A binder at this site on the PIN family toxin of a Thermoactinomycetaceae toxin-antitoxin system faced a chemically mixed surface. Greasy leucine and methionine side chains lay among acidic and polar loops, so the problem was to cover the hydrocarbon while still giving nearby charges and backbone groups suitable partners. The binder was a nanobody (VHH), numbered here sequentially along its chain. All structures and changes in binding described below were computed, and none was measured.

Target sequence: MYLSAVVFSPSIKEMIHFILKKPEMTVILTDYILEEVERNMETKWPHKMEKWRDLRMLLFDSEHEYADIDDLKRMDLSSAPIIRDPKDQPVVYFGLLTQPDILITGDKDFQDDHIKEALPVMKPAEFRIKYMG

Starting nanobody: QVQLQESGGGLVQAGGSLRLSCAASGSVTSIDYAGWYRQAPGKQRELVAHSPRGGILLYADSVKGRFTISRDNAKNTVYLQMNSLKPEDTAVYYCNAKIPLPYFGRENYWGQGTQVTVSS

Folding the sequences together gives this model.
Amino acid sequence: MYLSAVVFSPSIKEMIHFILKKPEMTVILTDYILEEVERNMETKWPHKMEKWRDLRMLLFDSEHEYADIDDLKRMDLSSAPIIRDPKDQPVVYFGLLTQPDILITGDKDFQDDHIKEALPVMKPAEFRIKYMG
Amino acid sequence: QVQLQESGGGLVQAGGSLRLSCAASGSVTSIDYAGWYRQAPGKQRELVAHSPRGGILLYADSVKGRFTISRDNAKNTVYLQMNSLKPEDTAVYYCNAKIPLPYFGRENYWGQGTQVTVSS
Repeated sequence: MYLSAVVFSPSIKEMIHFILKKPEMTVILTDYILEEVERNMETKWPHKMEKWRDLRMLLFDSEHEYADIDDLKRMDLSSAPIIRDPKDQPVVYFGLLTQPDILITGDKDFQDDHIKEALPVMKPAEFRIKYMG
Repeated sequence: QVQLQESGGGLVQAGGSLRLSCAASGSVTSIDYAGWYRQAPGKQRELVAHSPRGGILLYADSVKGRFTISRDNAKNTVYLQMNSLKPEDTAVYYCNAKIPLPYFGRENYWGQGTQVTVSS
């Protein structure tokens, strides 16, 4: 059966390759998350941008789920929890819309109780221990 | 081995109400996620309402205030109460449920659909 994941972390290359090898796992993509990851990588690891673009191409060539951020415009999001950093709010909405089994992120704002009650947040280190050994 | 069976569809006049039911049978441990979708002729299937973990209900803007999703976990049944129905609500309505596996992940199930027709 499938385990679907949203990944919101620029340091996740190893996890992406692992997920893509597992037929029971799939990744859910959106332009907003990919752009935020790309922006963070350009700031922190500009020398790795060619390898990131290779990984991005691999993601789109592989079996995946995709959700357009414009889909949120048709939903009533008034009951969604509010995260401290407003740049991350679309990630919260995306997680609620797509209902992944796991939302993988190292961002500390996602560890707030009201976010974890609404979304299946998992830290990258936790994912490595539980699934990658 | 789970089956979802929708019921409660039919023909109703505009302004009327219907209550859809979706009963899960078989090896149902719990219902982690429940949702209702609809598909009108010539259109793509769209999300109407869903009830994820954590109790946060989401509705499409087009049905907000008129439709209510609920569930009875003891009966493994999901409901959609549809009030103030409009001709635009005419569609086949599908139930979707995700049921946890013993170790990890969830199995995704769909019902066969039930027709709702709203006449002027």

In the starting model, the binder's CDR2 lay across the target's Leu96, Leu97 and Gln99, while its CDR3 reached the target's N-terminus and Asp101. Framework residues met the target loop from Arg74 to Asp76. Each design was compared with the parent, meaning the best design up to that point.

G105Q was predicted to bind worse than the starting nanobody. Gly105 in CDR3 had only grazed the target's Leu3 and Asp101, and with glutamine there the complex could not be modelled with confidence. The loop may have lacked room for a side chain, or needed a backbone shape that glycine adopts easily.

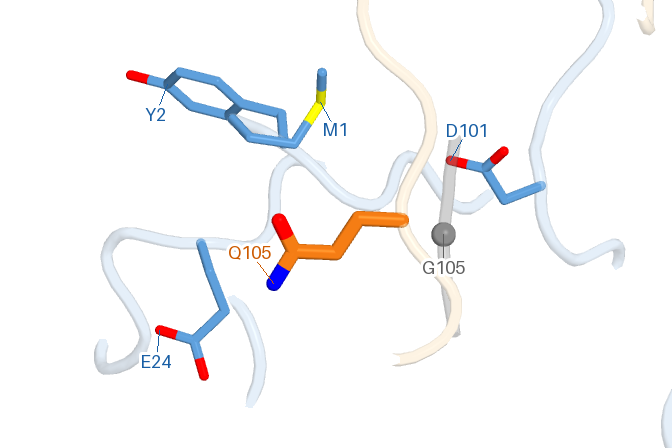
G105Q near the target's Met1, Tyr2, Glu24 and Asp101, with the old side chain in gray, the new one in orange and target residues in blue. Only one of the repeated predictions is pictured each time, with dashes for its possible hydrogen bonds; the text goes by what most predictions agree on, which may be fewer bonds.

P52Y/L58V reduced predicted binding. In CDR2, Pro52 had rested against the target's Gln99 and Leu58 against its Leu96. The design gave no reliable pose, so either a bulky ring replacing proline or a shorter side chain at 58 could have been responsible.

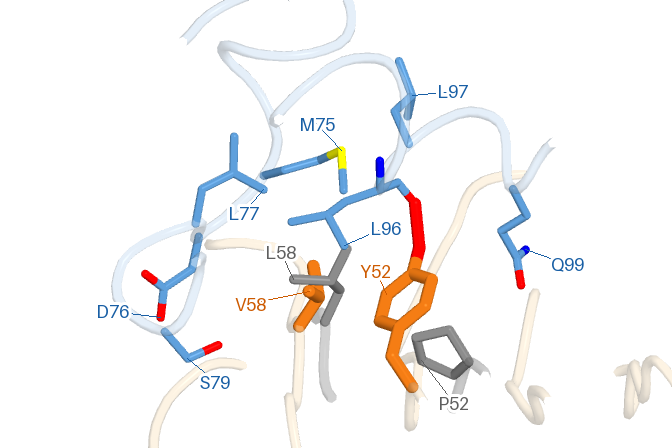
P52Y/L58V, shown with the target's Leu77, Leu96, Leu97 and Gln99.

Y33F/L101V was computed to be unfavorable. The binder's Tyr33 in CDR1 had contacted the target's Gln99, and its Leu101 in CDR3 had contacted the target's Met1. One mutation removed a hydroxyl and the other shortened a hydrophobic side chain, but the placement was too uncertain to show which mattered.

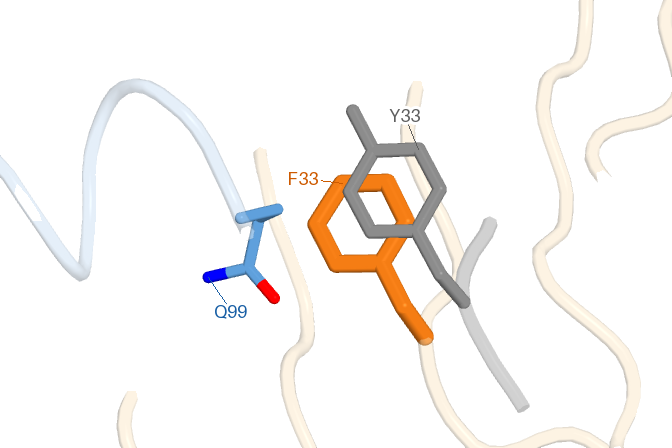
Y33F beside the target's Gln99.

With H50Y/E107W, predicted binding was reduced. His50 in CDR2 had hydrogen-bonded to the backbone of the target's Leu96 and leaned on Leu97, whereas Glu107 in CDR3 had only brushed the target's Met1. No dependable pose emerged. Tyrosine might have been too long to reproduce the histidine's bond, though the tryptophan could also have interfered.

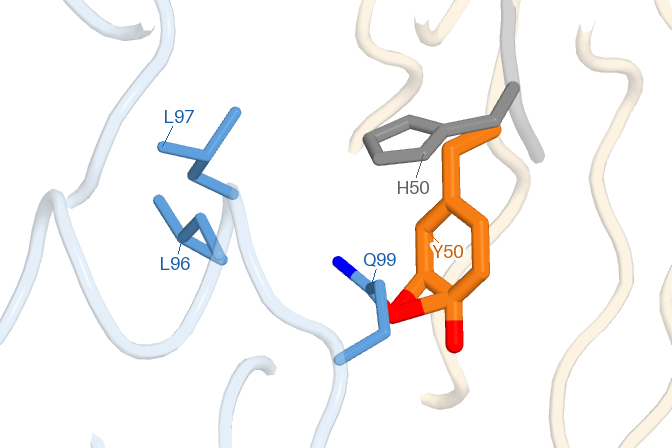
H50Y with the target's Leu96, Leu97 and Gln99.

Y33L/I56V was predicted to bind more weakly. It removed the aromatic ring facing the target's Gln99 and trimmed Ile56 in CDR2, which had lain against the target's Ser79 and Pro81. Both mutations plausibly reduced the surface covered, although the new contacts could not be established.

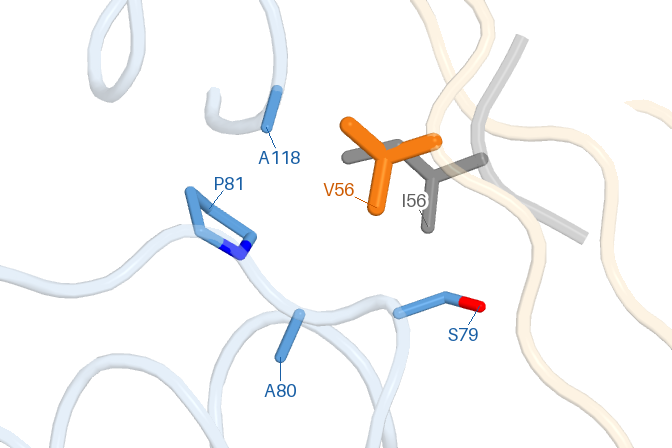
I56V near the target's Ser79, Ala80, Pro81 and Ala118.

L101R greatly improved predicted binding, and this design became the parent. Where leucine had touched the target's Met1, arginine lay against Tyr2. The binder's Arg106 also gained a backbone-to-backbone hydrogen bond with that tyrosine and packed against the target's Asp101, while framework Asp61 gained contact with the target's Asp76. Arginine's long chain can lie along a neighbor while leaving its charge in water, which may have helped CDR3 settle against the N-terminal strand.

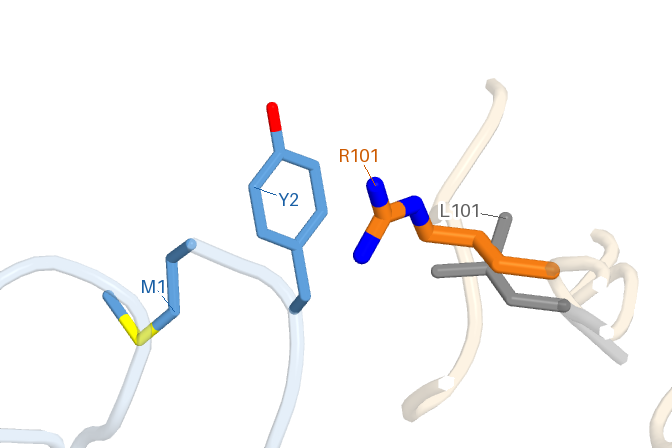
L101R beside the target's Met1 and Tyr2.

I56L/R101E was predicted to bind far worse than the new parent and could not be placed reliably. Ile56 had been touching the target's Ser79, Pro81 and Ala118, and Arg101 its Tyr2. Reversing the charge in a loop that approached the target's Asp101 was a plausible cause, but the altered branching at 56 was not tested alone.

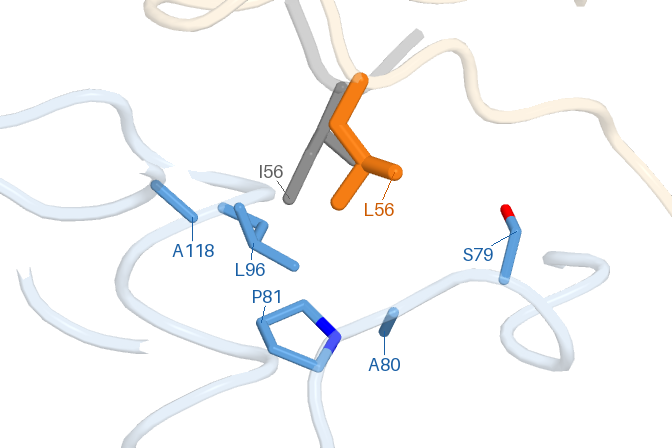
I56L with the target's Ser79, Pro81, Leu96 and Ala118.

For P52V/P102S, predicted binding was reduced. Valine kept proline's contact with the target's Gln99, and CDR3 position 102 had no lasting contact before or after. Elsewhere, the binder's His50 lost its backbone hydrogen bond, Arg101 left the target's Tyr2, and Asp61 lost its packing on the target's Asp76. New contacts with the target's Ser79, Thr98 and Ala118 did not compensate. One or both prolines may have helped hold the loops in shape.

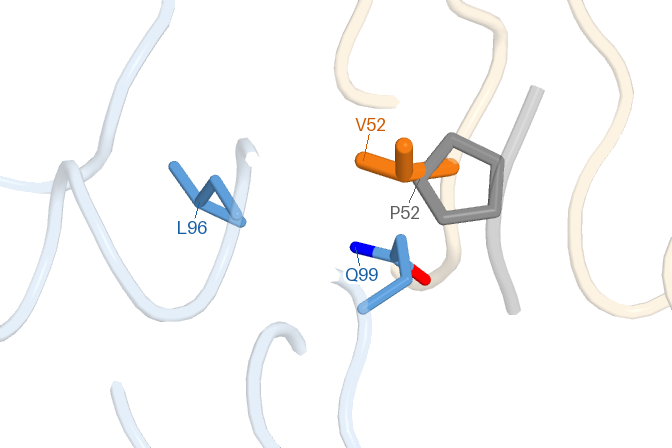
P52V next to the target's Leu96 and Gln99.

L58G was computed to be strongly unfavorable. It deleted the side chain that had covered the target's Leu96, and no trustworthy pose remained. As a single mutation, it showed that Leu58 mattered, probably through leucine-to-leucine packing, though glycine may also have loosened CDR2.

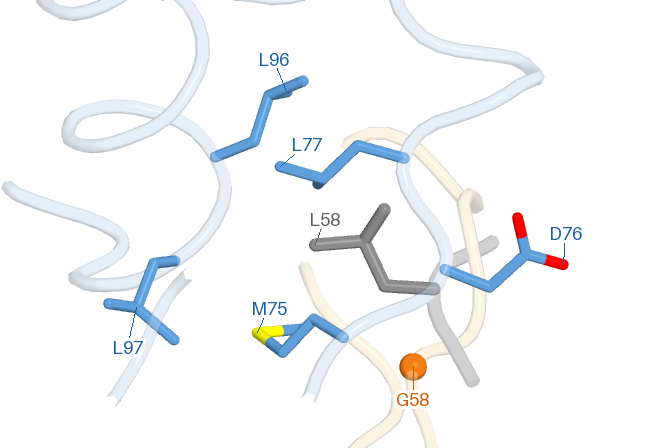
L58G among the target's Met75, Leu77, Leu96 and Leu97.

R106H sharply reduced predicted binding. Arg106 in CDR3 had formed a salt bridge with the target's Asp101 and hydrogen bonds to the backbone of Tyr2, Gln99 and Pro100. The histidine design had no well-defined binding mode. Being shorter and mostly neutral, histidine probably could not stand in for a guanidinium group serving both an acid and the backbone.

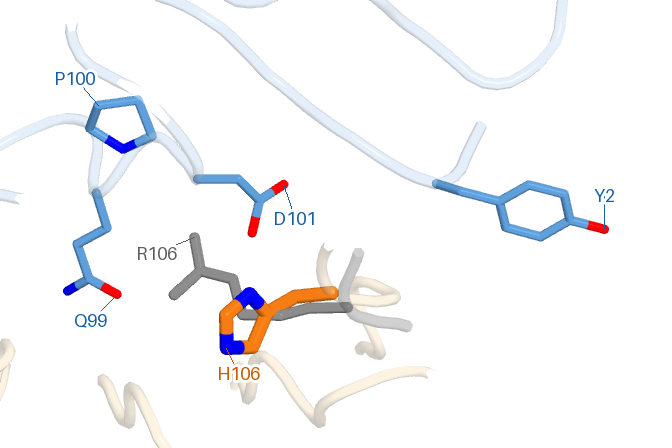
R106H with the target's Tyr2, Gln99, Pro100 and Asp101.

L57I/F104P was predicted to bind more tightly and became the parent, with Arg101 retained. In CDR3, Phe104 had touched the target's Leu3 and Glu24, and proline kept only Leu3. In CDR2, Leu57 had skimmed the target's Ser79, and isoleucine made no persistent contact. Its neighbors shifted, however: Ile56 exchanged the target's Ala118 for Leu96, and Leu58 added the target's Leu77. Better seating of CDR2 on these leucines may have explained the gain, even though Arg106 packed less against the target's Asp101.

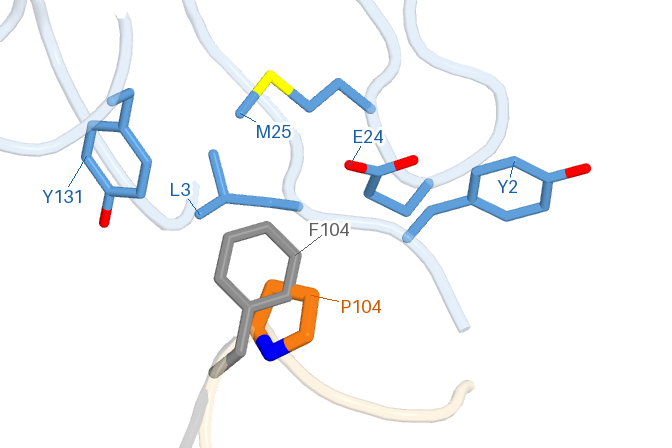
F104P near the target's Leu3, Glu24 and Tyr131.

P104Y left predicted binding essentially unchanged, so proline stayed. Tyrosine kept the contact with the target's Leu3, reached Tyr131 and hydrogen-bonded to Glu24. These additions brought no clear benefit, perhaps because an exposed hydrogen bond merely replaced bonds to water.

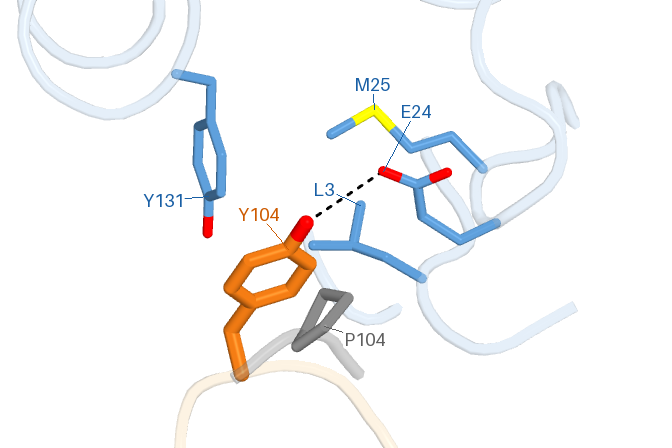
P104Y with the target's Leu3, Glu24, Met25 and Tyr131.

R101T/Y103D was predicted to bind much more weakly. In this parent, Arg101 only grazed the target's Met1, and Tyr103 in CDR3 only grazed its Lys130 and Tyr131. Neither replacement held a contact, and the binder's Leu58 lost the target's Leu77. Such light contacts hardly explained so large a loss, and a more negative or differently shaped CDR3 may have contributed.

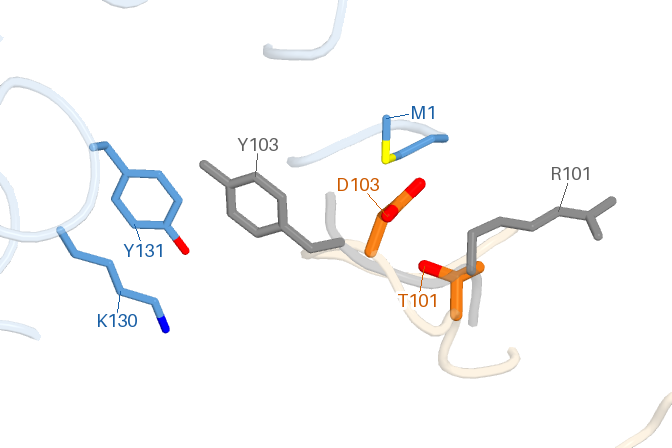
R101T/Y103D near the target's Met1, Lys130 and Tyr131.

Predicted binding also fell steeply with L58E/Y103D, for which no convincing pose was found. Glutamate replaced the leucine that had covered the target's Leu77 and Leu96, and burying a carboxylate there would be expected to be costly. The aspartate again removed the ring near the target's Lys130 and Tyr131, so the loss could not be assigned to position 58 alone.

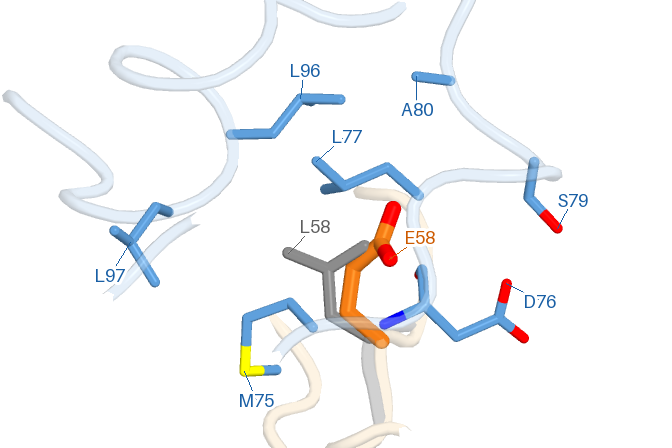
L58E laid onto the earlier design's pose, with the target's Asp76, Leu77, Leu96 and Leu97.

R106S was computed to be highly unfavorable. Serine's backbone hydrogen-bonded to the target's Asp101, but the arginine's salt bridge and its bond to the target's Gln99 backbone were gone, and Ile56 lost contact with the target's Leu96. The binder's Lys98 formed its own salt bridge with that aspartate without rescuing the design, suggesting that arginine's reach and hydrogen bonding mattered along with its charge.

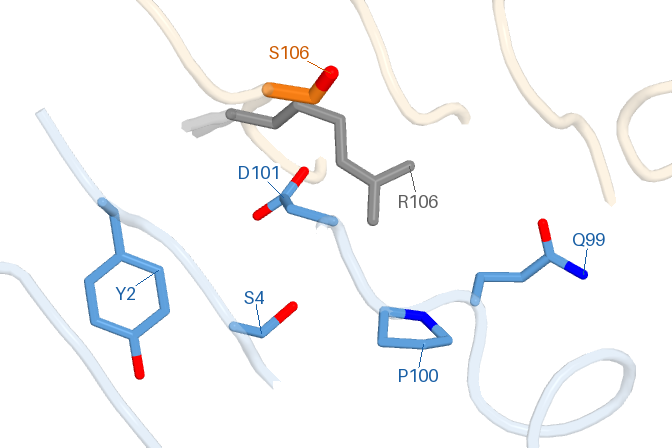
R106S beside the target's Gln99, Pro100 and Asp101.

P104F made no appreciable difference to predicted binding, and the parent was kept. The restored phenylalanine touched the target's Glu24 as well as Leu3. Since this reversal left Ile57 in place, the earlier gain from L57I/F104P most likely came from the isoleucine, acting indirectly through the shape of CDR2.

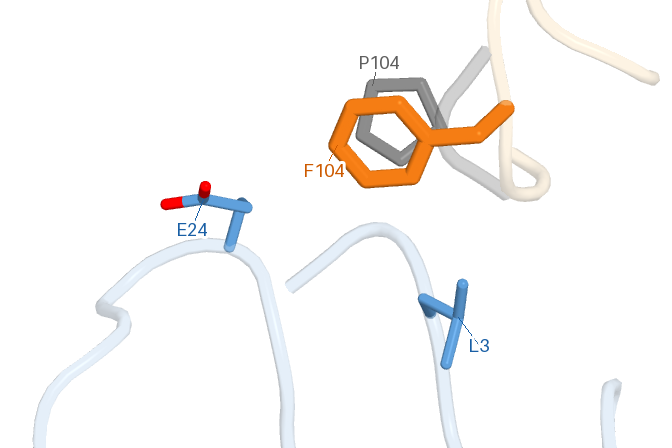
P104F with the target's Leu3 and Glu24.

H50V/R106E was predicted to bind far worse. Valine lost His50's hydrogen bond to the target's Leu96 backbone and its contact with Gln99, and scarcely reached Leu97. Glutamate put a negative charge beside the target's Asp101, where the salt bridge had been. Ile56 also left the target's Leu96, and new contacts from the binder's Lys98 and Pro104 did not make up the deficit. Either mutation could have been damaging.

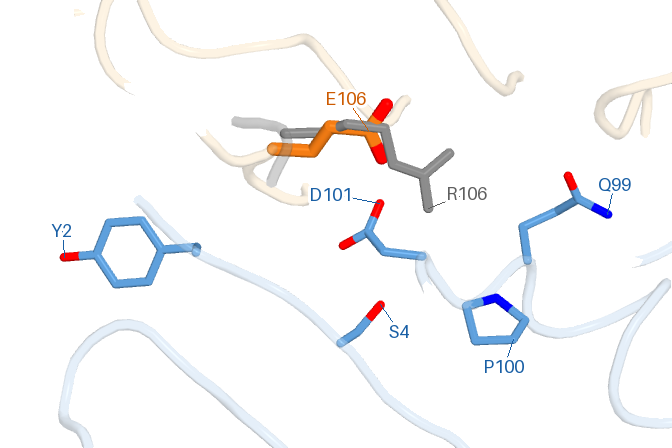
R106E near the target's Gln99, Pro100 and Asp101.

G105N reduced predicted binding. Glycine had lightly touched the target's Tyr2, Leu3 and Asp101, whereas asparagine pressed against that aspartate, and the binder's Ile56 regained the target's Ala118. The added contacts did not explain the loss. Together with the glutamine result, it suggested that this turn preferred glycine's small size or backbone freedom.

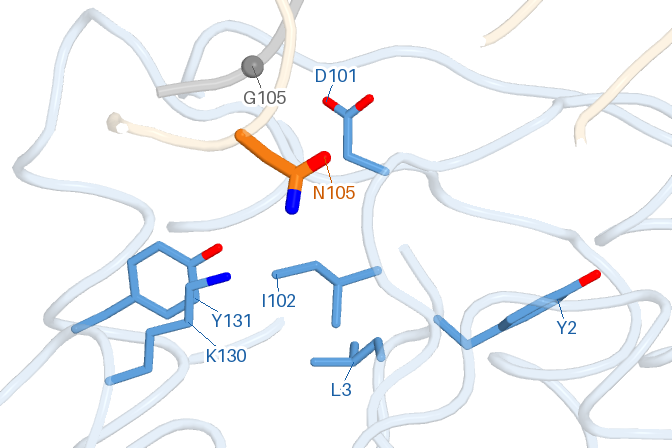
G105N among the target's Tyr2, Leu3, Asp101 and Tyr131.

The best design overall was therefore L57I/L101R/F104P. It was predicted to bind far better than the starting nanobody, with moderate confidence in the modelled interface.

Final nanobody: QVQLQESGGGLVQAGGSLRLSCAASGSVTSIDYAGWYRQAPGKQRELVAHSPRGGIILYADSVKGRFTISRDNAKNTVYLQMNSLKPEDTAVYYCNAKIPRPYPGRENYWGQGTQVTVSS

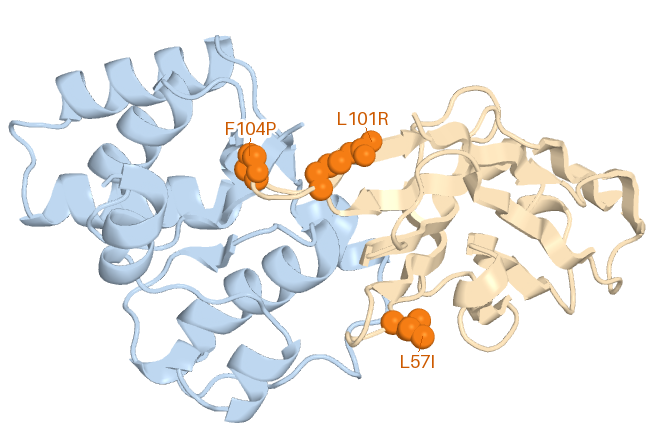
The whole final complex, with the target in pale blue, the binder in pale orange and side chains that differ from the start as orange spheres.

For this target, the predictions favored arginine at binder position 106, pairing with the target's Asp101 and bonding to its Gln99 backbone, and leucine at 58, covering the target's Leu77 and Leu96. They preferred glycine at 105, arginine over leucine at 101, and probably isoleucine at 57, although the last two made little direct contact in the final model. Position 104, against the target's Leu3, accepted proline, phenylalanine or tyrosine about equally.

The favored design also kept His50 bonded to the target's Leu96 backbone, Ile56 against that leucine, and Tyr33 and Pro52 against the target's Gln99, though these were only mutated in pairs. The binder's Leu47, Tyr59, Asp61 and Lys64 held the target's Arg74 to Asp76 loop and were never varied. The predictions argued against shortening the side chains at 58 or 106 and against adding an amide side chain at 105. Less directly, they disfavored removing the prolines at 52 and 102 together, or placing acids at 58, 101, 103 or 106, where the binder faced either the target's leucines or the region around its Asp101.